Scientist: The binder covers a surface made of a helix near the target's C-terminus and the strands and loops beside it. The target is an NlpC/P60 domain-containing protein from Methylobacterium, possibly just one domain of it.

Target sequence: MHWSADYIGLPWQVGGLTRDGIACWGLARLVYAECLGIPVPDYAAAVPSLEERAEIAGIFAEATSSSGPWHEVGAADAAEFDILVFRRAGLAHHVGIAIGAGRMLHIDTGQDSCLVDYTAGRWASRLVGVYAHKARILDAVMAA

Starting minibinder: MRPEDMSYMELAEYALRKFVKDKRVSPEAYQHLRRIVRHDRDKLSQEYLDLYEQLEAVYEAQQ

This is the structural model for those sequences.
């Protein structure tokens, strides 16, 4: 069974970090910790207002800088576990976790977590970047 | 510097040198390195691109 099956149907909660209530970055963090053993900071701190959501985008921009652990890759080359970043209304951003074949695991506000095709529908025109974590290369180097 | 302390691109270059020297690269590792060149070619040094061409040869020899 694919690993994403363990993460379908989780209940949404603002700023949530656990299986009992989770938000989009919390879901990515949970997957990275449990599936990959990679600690990822809570870039979307427990959260409050719409104005503070714009700061989340700035914090993620720092984590994707040349000194951070994430590197942008081409959308056509998105691979399993890459982070997909989407624009929403205003400056707020949304994230999902790629599972291959143009599909992602994600959780949207007020809905349980699920798999969706991000190459069509509401998310296709909103994709602003795809990011790979350095540990995917590090693991390959250390295994050899 | 230890690999675990490197940035993403430092690791990518380290991995290229290692896999070229070892003459062995897994398909997954190869795809991670290939997509960097596909996305960032204009930002990469000629030294990096020359190493990548050697990695291509390593991968092809394994097929």

Colleague: The binder's first helix lies mainly along target residues K134 to V141, while its second reaches V73, G74 and the acidic D77 and D82. Both touch the target's H71. Every structure and effect on binding here comes from computation, not experiment. Each variant is compared with the parent, the best design so far, and only improvements carry forward.

Scientist: Binder H39, in the second helix, rests against target V73 and G74. How does H39F look for binding?

Colleague: Unremarkable, with predicted binding about the same. Phenylalanine keeps both neighbours and adds target E72, and binder E4 meets target L138. Histidine's polar ring appears dispensable.

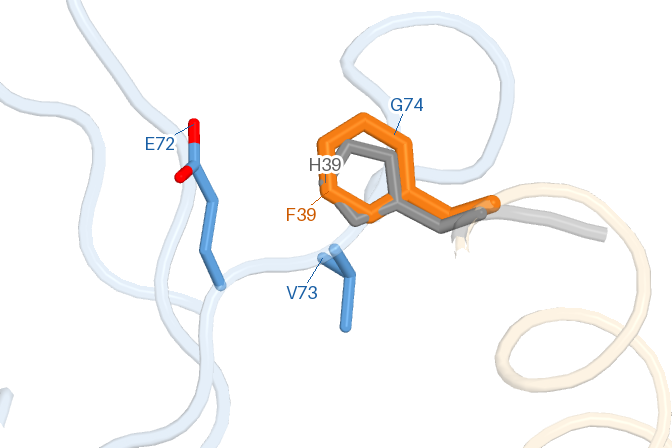
H39F beside target E72, V73 and G74, with the old side chain gray, the new one orange and target residues blue. In every panel, a dashed line is a polar contact in that particular model; some don't hold up in repeat predictions, and the text doesn't count them.

Scientist: P3, in the binder's opening loop, lies against target M142. Is binding preserved in the P3A variant?

Colleague: Yes, essentially preserved in the prediction. Alanine only grazes target L138 and M142, so the proline contact probably contributes little.

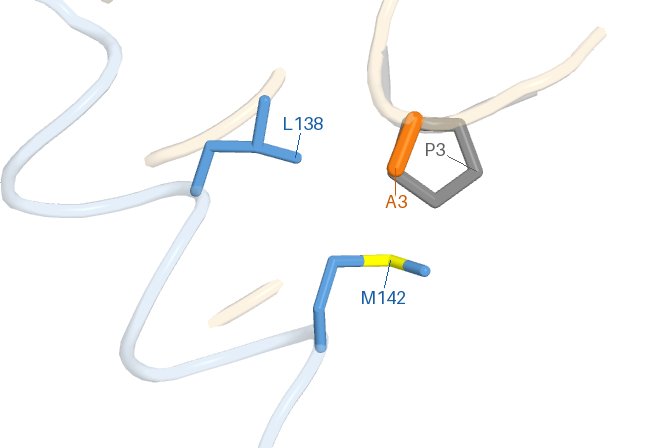
P3A with target L138 and M142.

Scientist: Binder R35, in the second helix, contacts target V73 and D77, hydrogen-bonds to the D77 backbone and forms a salt bridge with D82. Could R35W cost the binder some grip?

Colleague: Yes, the predicted grip loosens greatly. No reliable bound arrangement emerges, so the new contacts are unknown. A bulky, neutral ring likely cannot replace a flexible, positive side chain in this acidic patch.

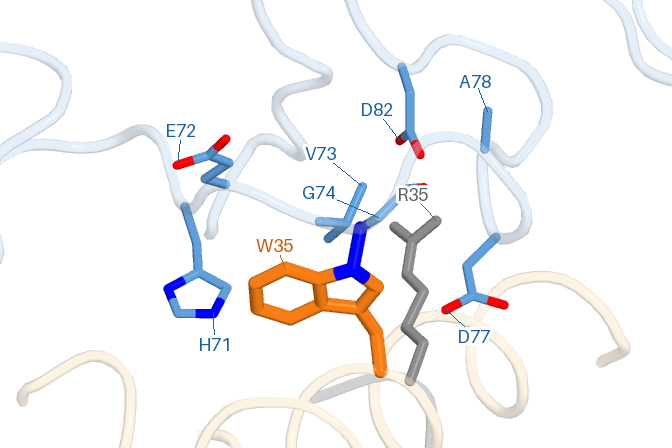
R35W with nearby target residues, including V73, D77 and D82.

Scientist: Binder D40, also in the second helix, hydrogen-bonds to target H71. Evaluate D40Q: better binder, worse binder, or equivalent?

Colleague: A worse binder, as modelled. Glutamine still bonds to H71, so the contacts don't explain the loss. Aspartate's charge or shorter reach may suit the histidine better.

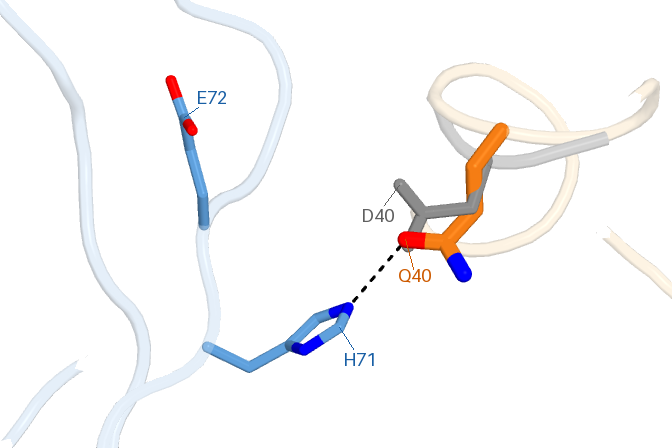
D40Q with target H71 and E72.

Scientist: I36, in the binder's second helix, just brushes target I137. What does I36V do to affinity?

Colleague: It raises predicted affinity, and this variant becomes the parent. Valine makes no lasting target contact, but binder H32 now meets target I137, and binder E4 meets L138. Trimming one carbon may let neighbouring residues settle against the target.

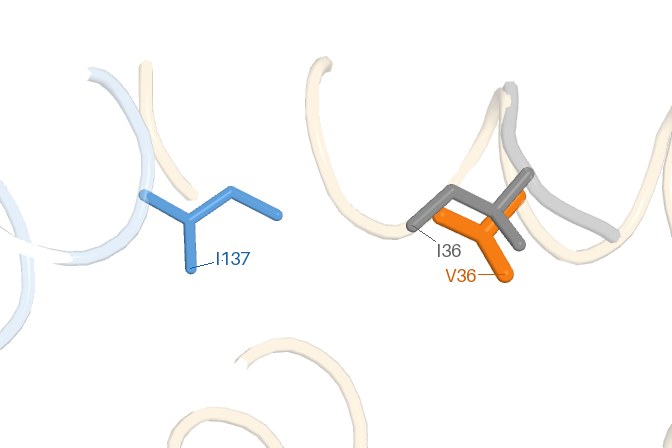
I36V with target I137.

Scientist: Binder Y8, in the first helix, nestles among target H71, A132, H133, K134 and I137. How does Y8V look for binding?

Colleague: Very poor; computed binding deteriorates sharply. Valine reaches only H71 and K134, and among other shifts, binder M9 loses target H71. A short, branched side chain probably leaves much of the ring's space empty.

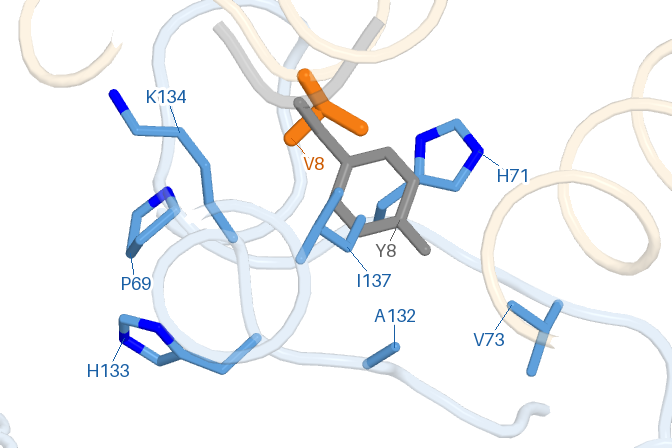
Y8V among target residues including H71, A132, H133, K134 and I137.

Scientist: Binder R34, in the second helix, has only a glancing contact with target D77. Is binding preserved with R34T?

Colleague: Yes, it is predicted to hold. Threonine has no persistent partner on the target, which suggests this arginine matters much less to the parent than its neighbour R35.

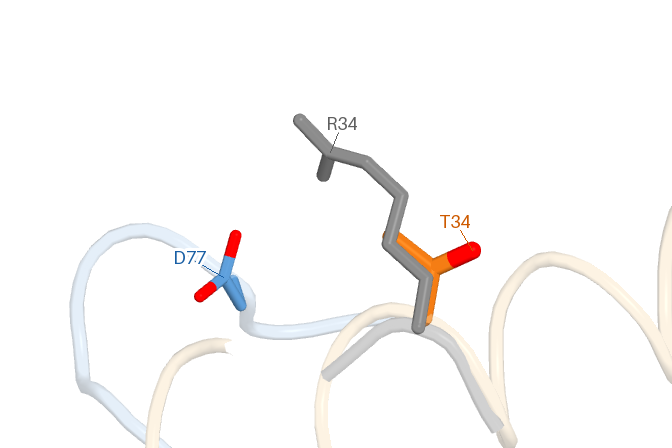
R34T with target D77.

Scientist: F19, in the binder's first helix, leans on target A140 and V141. Could F19L cost some grip?

Colleague: Yes, the modelled grip loosens. Leucine keeps V141 but loses A140. Other contacts shift too, with binder Y14 leaving V141 and binder A15 meeting it. The broader ring probably covers this nonpolar patch better.

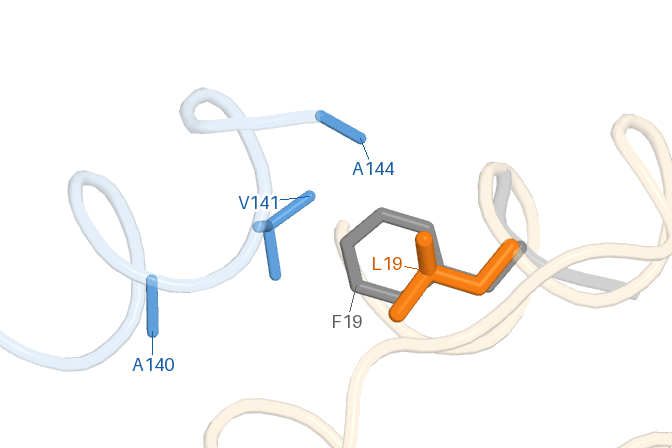
F19L with target A140, V141 and A144.

Scientist: Binder H32, in the second helix, sits against target I137. Is the H32E variant better, worse, or equivalent?

Colleague: Equivalent, by prediction. Glutamate still touches I137, plausibly through its carbon stem. Extra contacts near the binder's N-terminus, including a backbone hydrogen bond from E4 to target K134, bring no clear benefit.

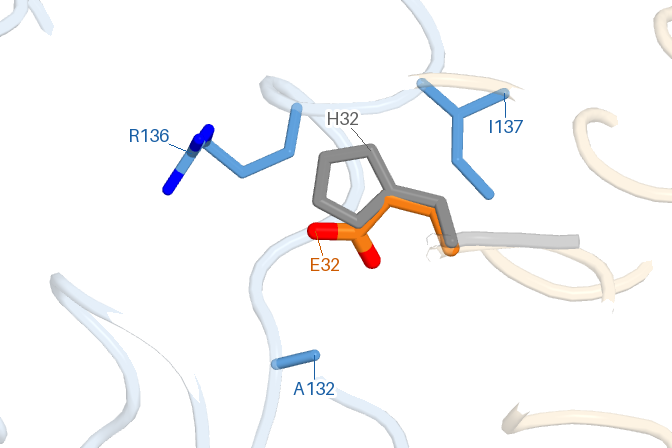
H32E with target A132, R136 and I137.

Scientist: A29, in the binder's second helix, scarcely reaches target A140. What does A29F do to affinity?

Colleague: It reduces predicted affinity severely. The ring contacts target I137 and A140, but binder K18 and F19 lose target V141, and binder R38 no longer lies against D77. The added bulk may act as a wedge, displacing both binder helices.

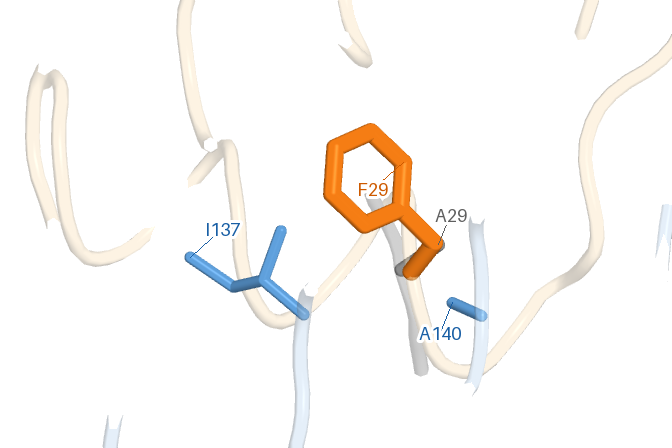
A29F with target I137 and A140.

Scientist: Back to binder Y8, surrounded by target H71, A132, H133, K134 and I137. How does Y8F look?

Colleague: Neutral, with computed binding essentially unchanged. Phenylalanine keeps all those partners, though some second-helix contacts shift. Taken with Y8V, this suggests that the ring matters and the hydroxyl is optional.

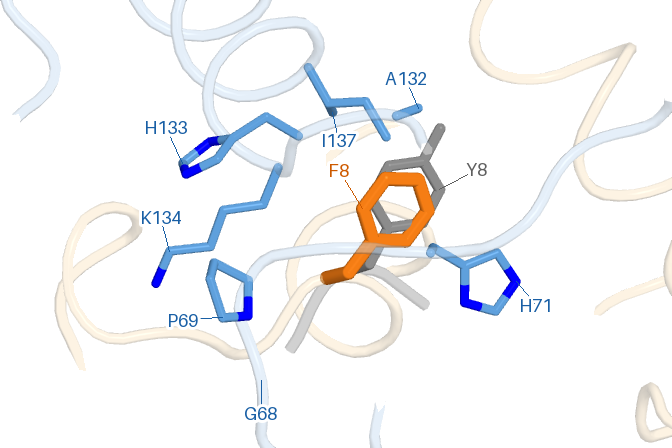
Y8F among target residues including H71, A132, H133, K134 and I137.

Scientist: Binder A15, in the first helix, lightly brushes target I137 and V141. Is binding preserved with A15G?

Colleague: Preserved and improved in the prediction, so A15G joins I36V in the parent. Glycine only skims V141. Binder E28 and A29 now rest on target A140, and binder H39 reaches E72, while binder E4, L11 and K18 give up some packing. Glycine usually destabilizes a helix, but removing the methyl group here may let the binder seat more favorably.

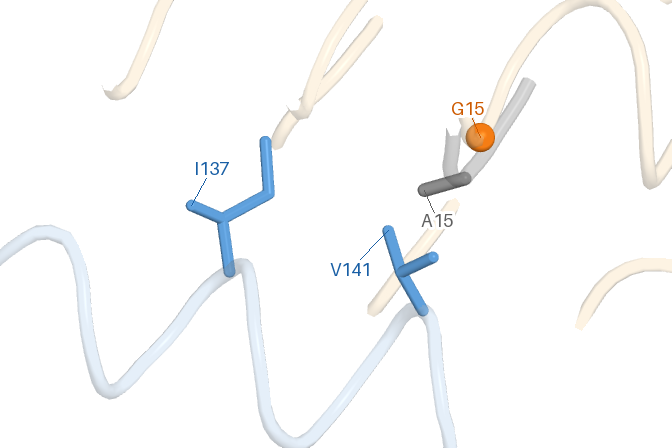
A15G with target I137 and V141.

Scientist: In this parent, binder H39 touches target E72, V73 and G74. Could H39N weaken the grip?

Colleague: No, the expected grip stays as before. Asparagine hydrogen-bonds to the backbone of E72 and G74 and still touches V73. Meanwhile, binder Y8 loses target H133, and binder R34 loses a salt bridge it makes with D77 in this parent. Gains and losses may cancel.

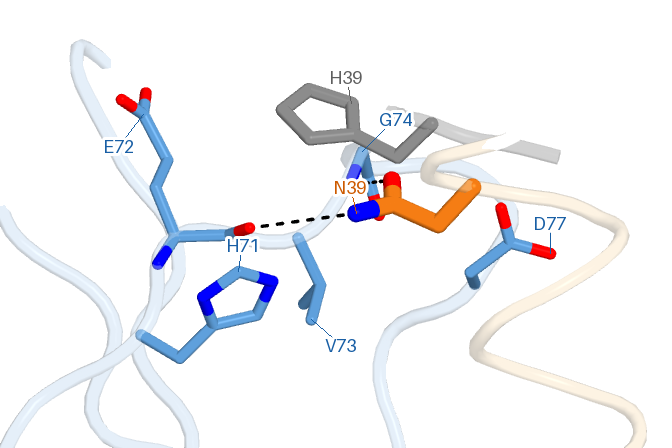
H39N with target H71, E72, V73, G74 and D77.

Scientist: Binder E28, in the second helix, now lies against target A140. Evaluate E28W: better, worse, or equivalent?

Colleague: Equivalent, as computed. Tryptophan spreads over target R136, D139 and A140. There seems to be room for bulk here, though the contacts don't explain why wider coverage brings no gain.

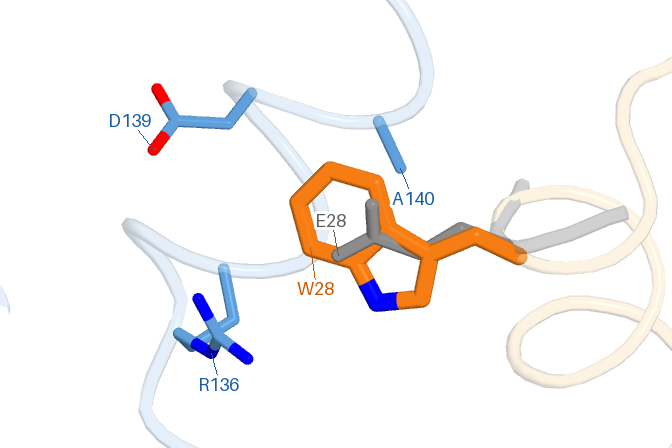
E28W with target R136, D139 and A140.

Scientist: With A15G in place, binder Y8 still contacts target H71, A132, H133, K134 and I137. What does Y8F do to affinity now?

Colleague: It leaves predicted affinity about where it is. The ring keeps its partners, although binder R34 loses its bridge to target D77 and binder H39 loses G74. The hydroxyl again looks unnecessary.

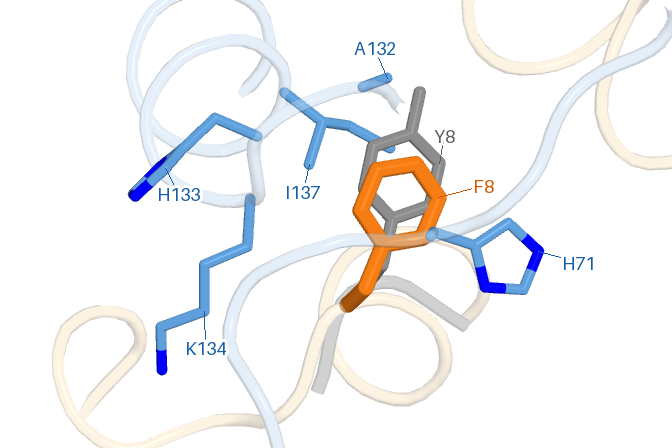
Y8F with target H71, A132, H133, K134 and I137.

Scientist: M9, in the binder's first helix, rests on target H71. How does M9L look for binding?

Colleague: Unremarkable; modelled binding holds steady. Leucine also rests on H71, so either nonpolar side chain seems adequate against that ring.

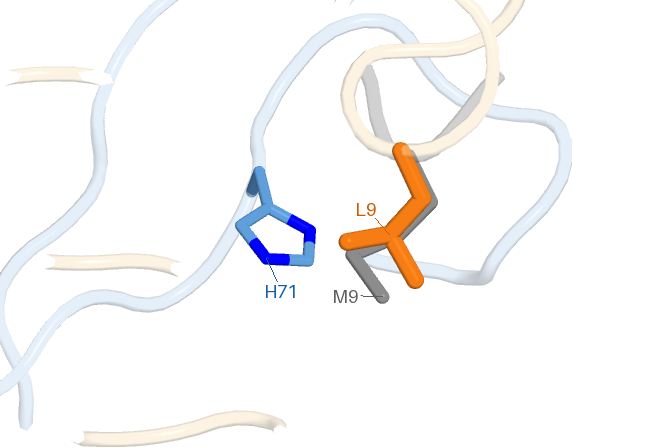
M9L with target H71.

Scientist: E4, in the binder's opening loop, only grazes target K134 and L138 in this parent. Is binding preserved with E4D?

Colleague: Yes, essentially preserved, by prediction. Aspartate keeps the negative charge, and the residue gains a backbone hydrogen bond to K134, which apparently adds little.

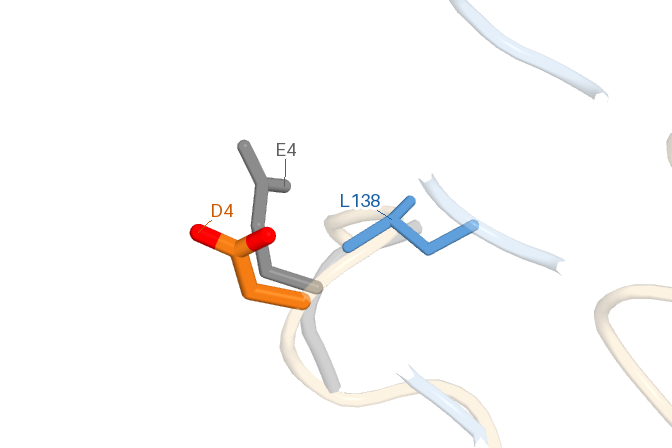
E4D with target L138.

Scientist: Binder Y14, in the first helix, presses against target V141. Could Y14F cost some grip?

Colleague: No, the computed grip stays much the same. Phenylalanine keeps the V141 contact, which probably depends on the ring rather than the hydroxyl.

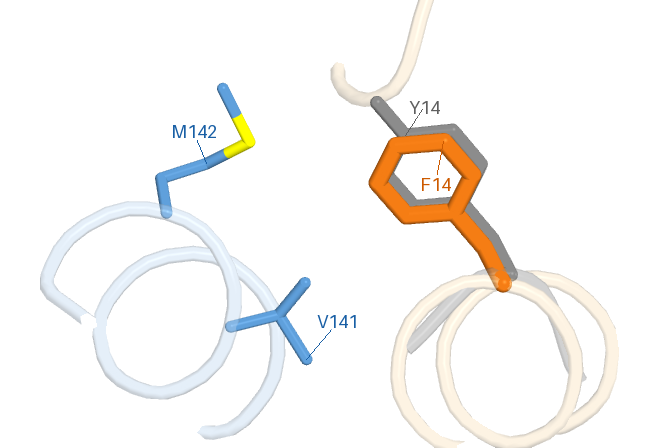
Y14F with target V141 and M142.

Scientist: Which design comes out best overall?

Colleague: The one carrying I36V and A15G. It is predicted to bind far better than the start, and its interface is modelled with confidence.

Final sequence: MRPEDMSYMELAEYGLRKFVKDKRVSPEAYQHLRRVVRHDRDKLSQEYLDLYEQLEAVYEAQQ

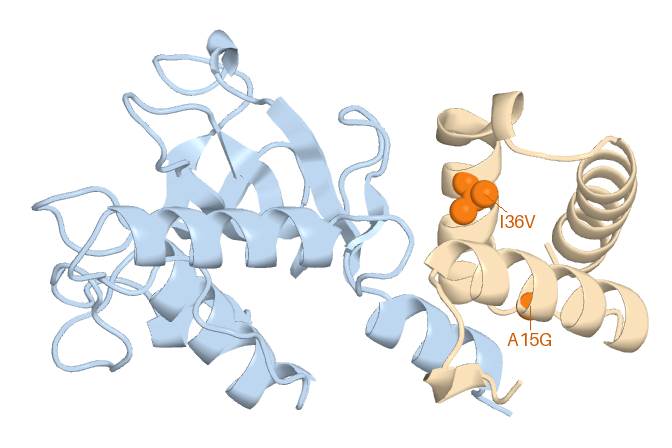
The final complex, with the target pale blue, the binder pale orange and the edited positions, A15G and I36V, as orange spheres.

Scientist: So what does this target want from a binder?

Colleague: The predictions favor an aromatic ring at binder position 8, either tyrosine or phenylalanine, between target H71 and the stretch from A132 to I137. They favor arginine at 35 facing target D77 and D82, although tryptophan is the only comparison. They also prefer phenylalanine over leucine at 19, against target V141, and aspartate over glutamine at 40, beside target H71.

Around those anchors, they favor smaller residues near the target's helix: glycine at binder position 15, alanine at 29 and valine at 36. Binder positions 3, 4, 9, 14, 28, 32, 34 and 39 tolerate the substitutions tried, and extra contacts alone do not ensure better predicted binding. The changes to avoid most are shrinking the ring at 8 to valine and placing a bulky aromatic at 29 or 35.